# Designing a minibinder against transcription elongation factor GreAB

The target is transcription elongation factor GreAB from Opitutae.

Target sequence: MDKALILQKIIESLEADLDQATAAARDSADSATHEESRSEGKYDTRGLETSYLASGQAQHALELRETLAATRAFAPPKFESASPVAIGALVQTLSTQGRELFFVSPASGGMDIQTTDGQTLTVISPKSPIGRELIGSKAGDRISAGGGKTVIRVS

Starting binder sequence: MRFPSAKDARFGRPGDYLREIRIAVRFVEEAARHASPPPAPAIRRLAELLTRLAELIAGAPRPSRRRMRIFEQGYVLLSSFIQAALY

Predicted structure:
Amino acid sequence: MDKALILQKIIESLEADLDQATAAARDSADSATHEESRSEGKYDTRGLETSYLASGQAQHALELRETLAATRAFAPPKFESASPVAIGALVQTLSTQGRELFFVSPASGGMDIQTTDGQTLTVISPKSPIGRELIGSKAGDRISAGGGKTVIRVS
Amino acid sequence: MRFPSAKDARFGRPGDYLREIRIAVRFVEEAARHASPPPAPAIRRLAELLTRLAELIAGAPRPSRRRMRIFEQGYVLLSSFIQAALY
Repeated sequence: MDKALILQKIIESLEADLDQATAAARDSADSATHEESRSEGKYDTRGLETSYLASGQAQHALELRETLAATRAFAPPKFESASPVAIGALVQTLSTQGRELFFVSPASGGMDIQTTDGQTLTVISPKSPIGRELIGSKAGDRISAGGGKTVIRVS
Repeated sequence: MRFPSAKDARFGRPGDYLREIRIAVRFVEEAARHASPPPAPAIRRLAELLTRLAELIAGAPRPSRRRMRIFEQGYVLLSSFIQAALY
């Protein structure tokens, strides 16, 4: 599997997420002129939450820009069959739930990418619970995530 | 159980909003137990706000498109926090 292609797909997903966050902000501004904002008791919590949501959206957009920049700048190191898992590794695991494929991203996590052979690649961050267990693991090692997995390949 | 991506969520009926936020709340609690660092208190507050919005949507004979859009925007944000905390 080509890591340049994986990174390109992560970048495309982050770009789409950033575009969506921008469009959501514009929709919020457009919706602010809509008259259905009838200030009944049903909406009494919405005033505070709308301000909070707008602030959270702005912060999320900033984080997406930073994540995108970090991902664009990343050059994955080369992994050998005995290499421990590190940032940039592809990791295949086996459990009672079957085979799973992970990519340890430099900054982003929580997205799935469909590979050309129909597998789902799960992008994880090194700081997530599963990322922390995977970093440093080698083929043959067990991790506790998801009720137990064996690392079967690092590349 | 893996938390599904916000892109996979379907909001075709008023009851769907409440169903989806209830699932997300379970994963906010999982993140609170397992993430390091633990998720900011702001994530729980966002989940509480979206739960209240979902209740309003489910309880209204004709919920406004604006209310549903605000929920959906917040749900995307909450989903991204859950994904970052757990994955």

All structures and binding effects described here are computed rather than measured.

1. The first mutation is Ser36→Trp, in a binder loop where the serine's backbone hydrogen-bonds to target Arg132. In this model, the mutation appears to leave the binder no better or worse at binding the target. Tryptophan keeps the same bond, and binder Leu46 comes to rest against target Tyr52. A bond made through the backbone probably depends little on the side chain. The starting design remains the running best.

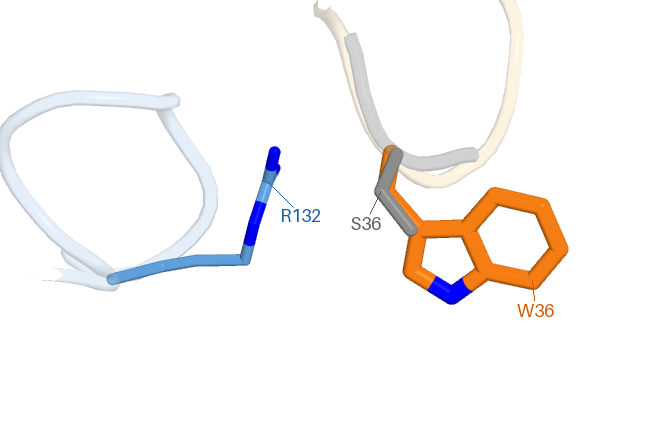
Binder Ser36→Trp beside target Arg132, with the old side chain in gray, the new one in orange and target residues in blue. The close-ups each come from a single predicted structure, whose polar contacts are dashed; the description keeps to bonds found in a majority of the models.

2. Leu53→Arg changes a residue in the binder's second helix that has no lasting contact with the target. Compared with the running best, it produces far tighter predicted binding. The arginine forms salt bridges with target Glu35 and Glu49, and hydrogen-bonds to target Thr50 and the backbone of target Arg46. Binder Ile70, Gln73 and Val76 also gain contacts. The likely reason is that arginine reaches an acidic, polar patch where its positive guanidinium group can serve several partners at once. The mutation is carried forward.

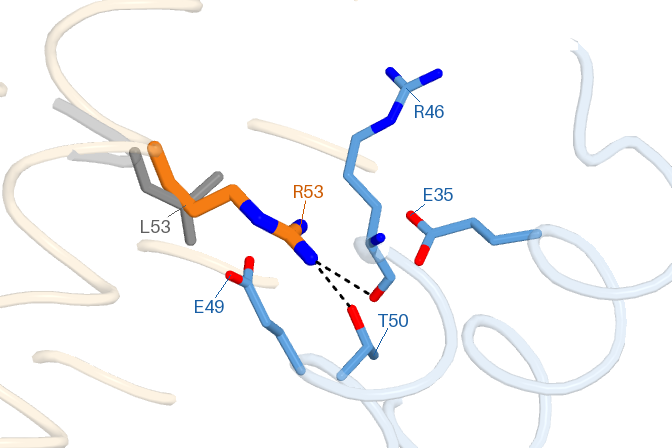
Binder Leu53→Arg with target Glu35, Arg46, Glu49 and Thr50.

3. Arg53→His replaces that same arginine, with its links to target Glu35, Arg46, Glu49 and Thr50. According to the prediction, this variant binds the target worse than the running best. Histidine only grazes target Glu49, and binder Ile70 and Val76 lose their packing. Being shorter and mostly uncharged at neutral pH, histidine probably cannot sustain the network. Arg53 stays.

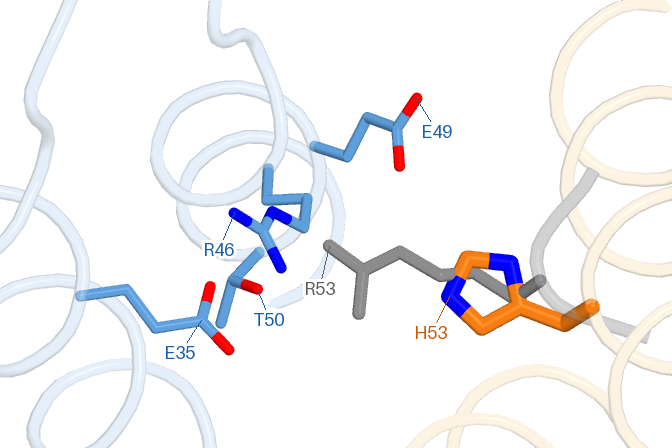
Binder Arg53→His with target Glu35, Arg46, Glu49 and Thr50.

4. This step makes Arg52→Gln in the binder's second helix, where the arginine forms a salt bridge with target Glu49. My read of the prediction is a probable loss in affinity. Glutamine finds no stable partner, and neighboring Arg53 loses its hydrogen bonds to target Arg46 and Thr50. This suggests that Arg52 both supplies a useful charge and helps position its neighbor. Arg52 is retained.

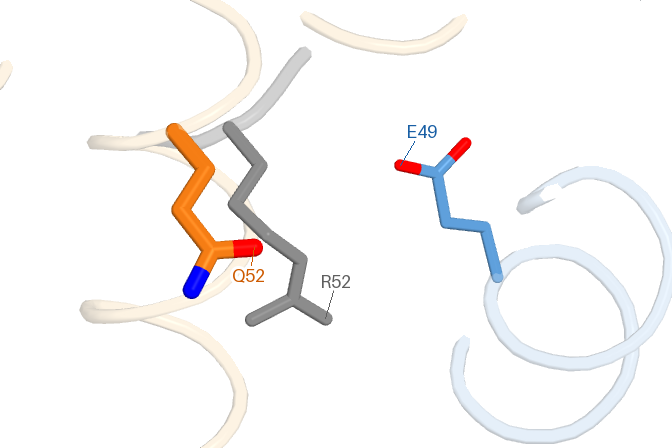
Binder Arg52→Gln beside target Glu49.

5. Gln83→Arg lies in the binder's third helix, where the glutamine rests against target Gly110. Set against the running best, its predicted binding is judged better. Arginine keeps that packing, hydrogen-bonds to the Gly110 backbone and forms a salt bridge with target Asp112. Binder Arg2 gains a hydrogen bond to target Thr122, while binder Tyr87 shifts from target Gly110 to Ile124. A long, positive hydrogen-bond donor seems well matched to this acidic target strand. The mutation joins the running best.

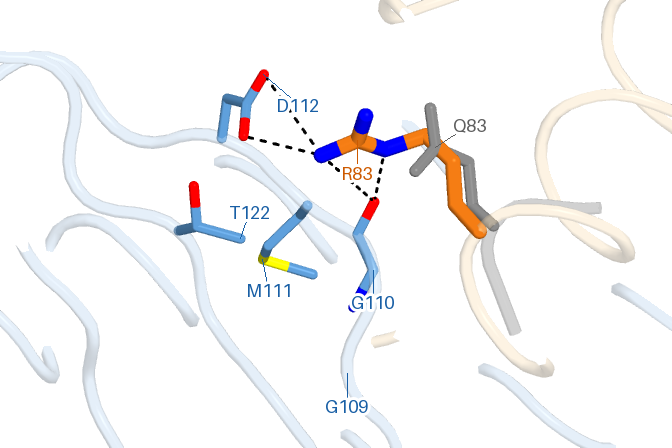
Binder Gln83→Arg with target Gly110, Met111, Asp112 and Thr122.

6. Ser36→Glu returns to the binder loop, where the serine now only brushes target Lys127 and Arg132. In our computational screen, the mutation is predicted to leave binding essentially unchanged. Glutamate does lie against target Arg132 and form a salt bridge with it. Perhaps the attraction only repays the cost of ordering a loop side chain and stripping water from the charges. Ser36 stays.

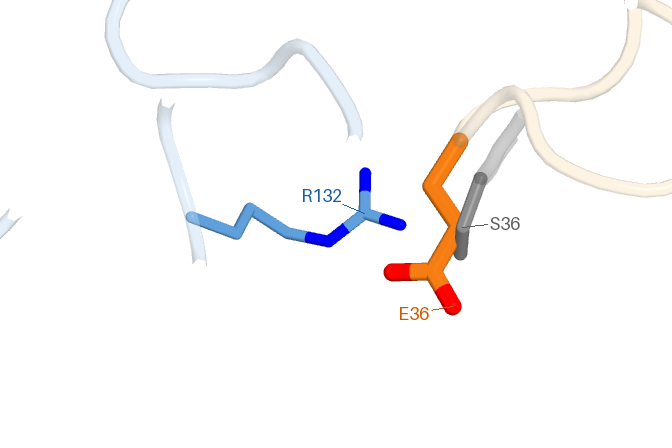
Binder Ser36→Glu beside target Arg132.

7. Arg66→Leu alters a residue in the binder's third helix that hydrogen-bonds to target Ser31 and His34 and leans on that histidine. In this model, the mutation appears to leave the binder worse at binding the target. Leucine makes only glancing contact with both residues, although binder Ile70 gains packing against target Thr50. The loss plausibly arises because a hydrocarbon side chain cannot replace the hydrogen bonds. Arg66 is kept.

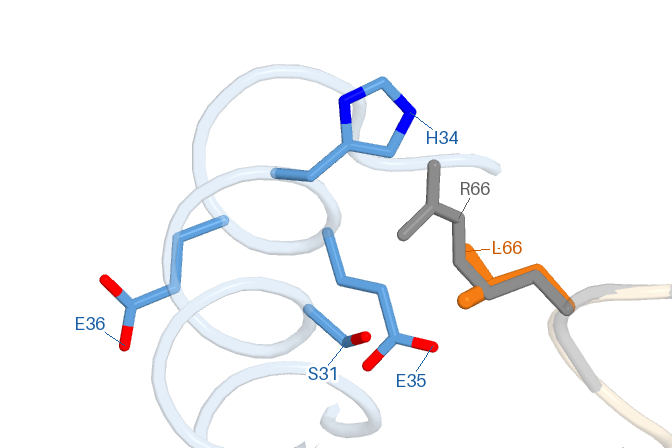
Binder Arg66→Leu with target Ser31, His34, Glu35 and Glu36.

8. One turn along the same helix, Ile70→Arg replaces a side chain that sits against target Ser31. Compared with the running best, it produces far looser predicted binding. The arginine scarcely meets target Ser31 and Ser37. Binder Arg53 loses its salt bridge to target Glu49 and its bond to the target Arg46 backbone, and binder Arg66 no longer packs against target His34. A long, charged residue probably fits poorly here and disturbs the arginines already in place. Ile70 stays.

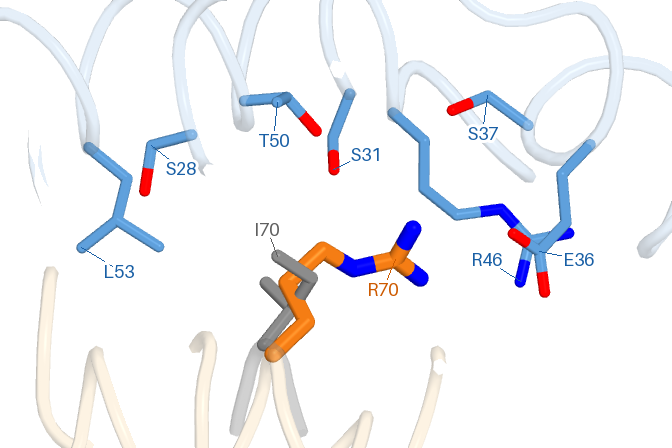
Binder Ile70→Arg with target residues including Ser31, Ser37, Arg46 and Thr50.

9. This step combines Ala42→Gln and Leu56→Arg in the binder's second helix. The alanine lightly touches target Tyr52, and the leucine has no consistent target contact. According to the prediction, the double variant binds better than the running best. Gln42 makes a backbone hydrogen bond with target Tyr52, and Arg56 adds another salt bridge to target Glu49. Either could explain the gain, since neither mutation is tested alone. Both are carried forward.

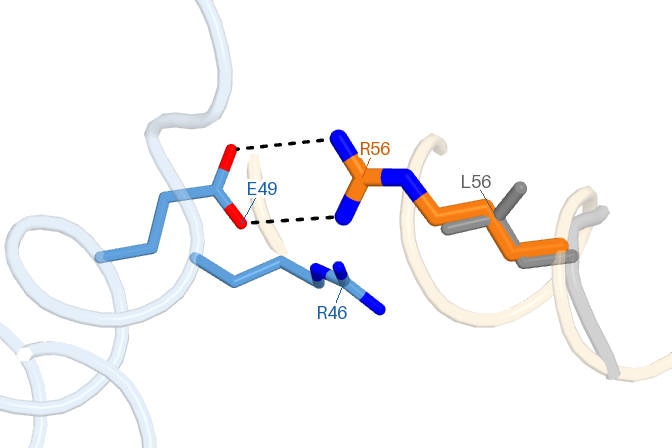
Binder Leu56→Arg with target Arg46 and Glu49.

10. Leu86→Trp sits at the end of the binder's third helix, where the leucine skims target Ser128, Pro129 and Ile130. My read of the prediction is that affinity probably falls. Tryptophan engages those residues no more closely. Meanwhile, binder Arg2 loses its bonds to target Asp112 and Thr122, and binder His34 loses its packing against target Pro129. The large ring may unsettle its neighbors while adding nothing itself. Leu86 is retained.

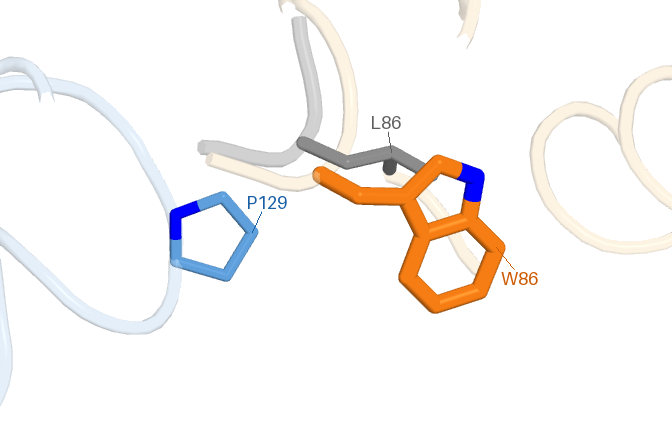
Binder Leu86→Trp beside target Pro129.

11. Arg45→Ala and Gln73→Asn are made together. In the binder's second helix, Arg45 lies against target Tyr52. In the third, Gln73 contacts target Ala24 and Asp27, hydrogen-bonds to Asp27 and makes a backbone hydrogen bond with target Gln57. Against the running best, the variant's predicted binding is judged about equivalent. Alanine hardly reaches Tyr52, while asparagine keeps the Ala24 and Gln57 contacts and trades Asp27 for a hydrogen bond to target Gln20. New packing by binder Arg69 and Ile70 may offset the losses, but the two mutations' separate effects are unknown. Neither is kept.

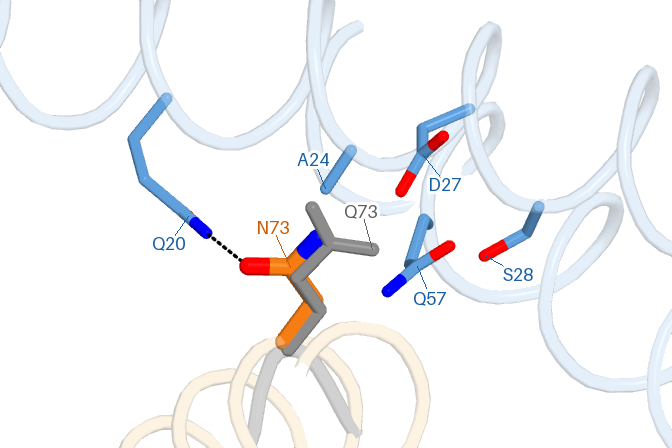
Binder Gln73→Asn with target Gln20, Ala24, Asp27, Ser28 and Gln57.

12. Arg83→Tyr replaces the binder's third-helix arginine that packs against target Gly110, bonds to its backbone and pairs with target Asp112. In our computational screen, the mutation is predicted to weaken binding greatly. Tyrosine preserves only the packing. Binder His34 and Arg45 also lose contacts, though Ser36 and Ser80 gain hydrogen bonds. Both glutamine and tyrosine touch Gly110 yet trail arginine, so its charge and its bond to the target backbone are probably what matter. Arg83 stays.

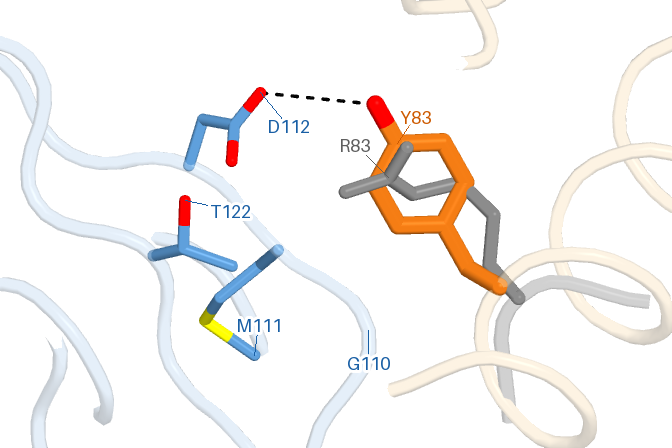
Binder Arg83→Tyr with target Gly110, Met111, Asp112 and Thr122.

13. Ser80→Arg changes a residue in the binder's third helix that rests on target His60. In this model, the mutation appears to leave the binder no better or worse at binding. Arginine keeps that contact and adds a salt bridge with target Asp17 and a hydrogen bond to target Gln20. Binder Leu49 and Arg56 gain packing too. However, binder Arg53 loses its bond to the target Arg46 backbone, and binder Tyr87 comes away from target Ile124, so gains and losses may cancel. Ser80 remains.

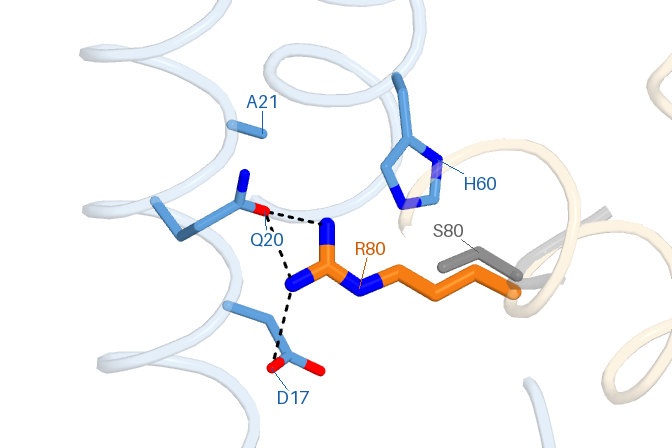
Binder Ser80→Arg with target Asp17, Gln20, Ala21 and His60.

14. Arg52→Glu reverses the charge of a second-helix binder residue that pairs with target Glu49. Compared with the running best, it produces looser predicted binding. The salt bridge gives way to two negative charges close together, which presumably repel. Since neutral glutamine also fares worse here, losing the positive charge may be reason enough. Arg52 is kept.

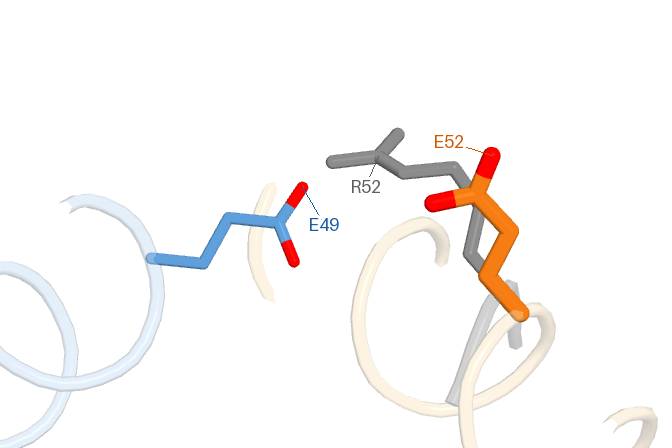
Binder Arg52→Glu beside target Glu49.

15. Pro39→Arg lies near the start of the binder's second helix, where the proline makes no sustained contact with the target. According to the prediction, this variant binds better than the running best. Arginine forms a salt bridge with target Glu63, binder Gln42 gains a hydrogen bond to target Gln59, and binder Phe81 settles against target His60. The gain likely comes from reaching another acidic residue without sacrificing existing contacts. The mutation is carried forward.

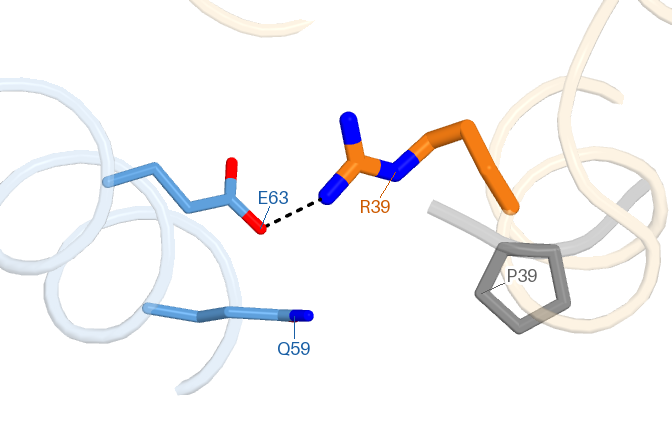
Binder Pro39→Arg with target Gln59 and Glu63.

The best design overall carries Pro39→Arg, Ala42→Gln, Leu53→Arg, Leu56→Arg and Gln83→Arg. It is predicted to bind far better than the starting design, and its interface is modelled with confidence.

Final binder sequence: MRFPSAKDARFGRPGDYLREIRIAVRFVEEAARHASPPRAPQIRRLAELLTRRAERIAGAPRPSRRRMRIFEQGYVLLSSFIRAALY

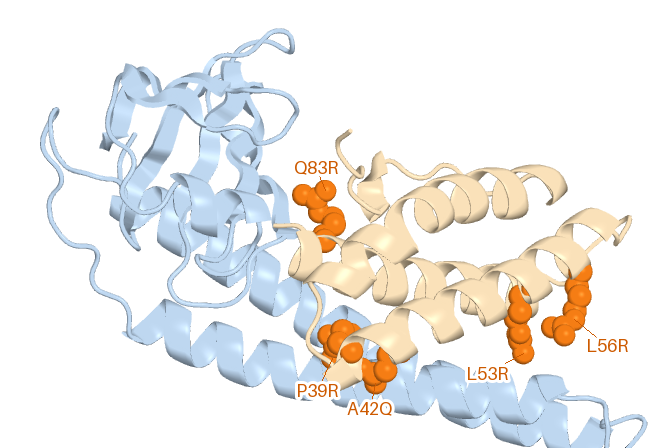
The whole final complex, with the target in pale blue, the binder in pale orange and side chains that differ from the start as orange spheres.

Against this target, the predictions favor long, positive side chains facing particular acidic residues. Binder Arg53 is central, linking target Glu35 and Glu49, with support from binder Arg52. Binder Arg83 pairs with target Asp112, and binder Arg39 extends the interface to target Glu63. Gln42 and Arg56 are favored as a pair. On the binder's third helix, the predictions prefer hydrogen-bonding arginine to leucine at position 66, and the moderately sized hydrophobic residues Ile70 and Leu86 to the larger replacements tried.

They argue against removing the positive charge at binder positions 52, 53, 66 or 83, and against arginine at 70 or tryptophan at 86. An extra salt bridge is not enough in itself, as positions 36 and 80 show. What the predictions favor is a charge that reaches an acidic partner while leaving the binder's network around target Glu49 and Asp112 intact.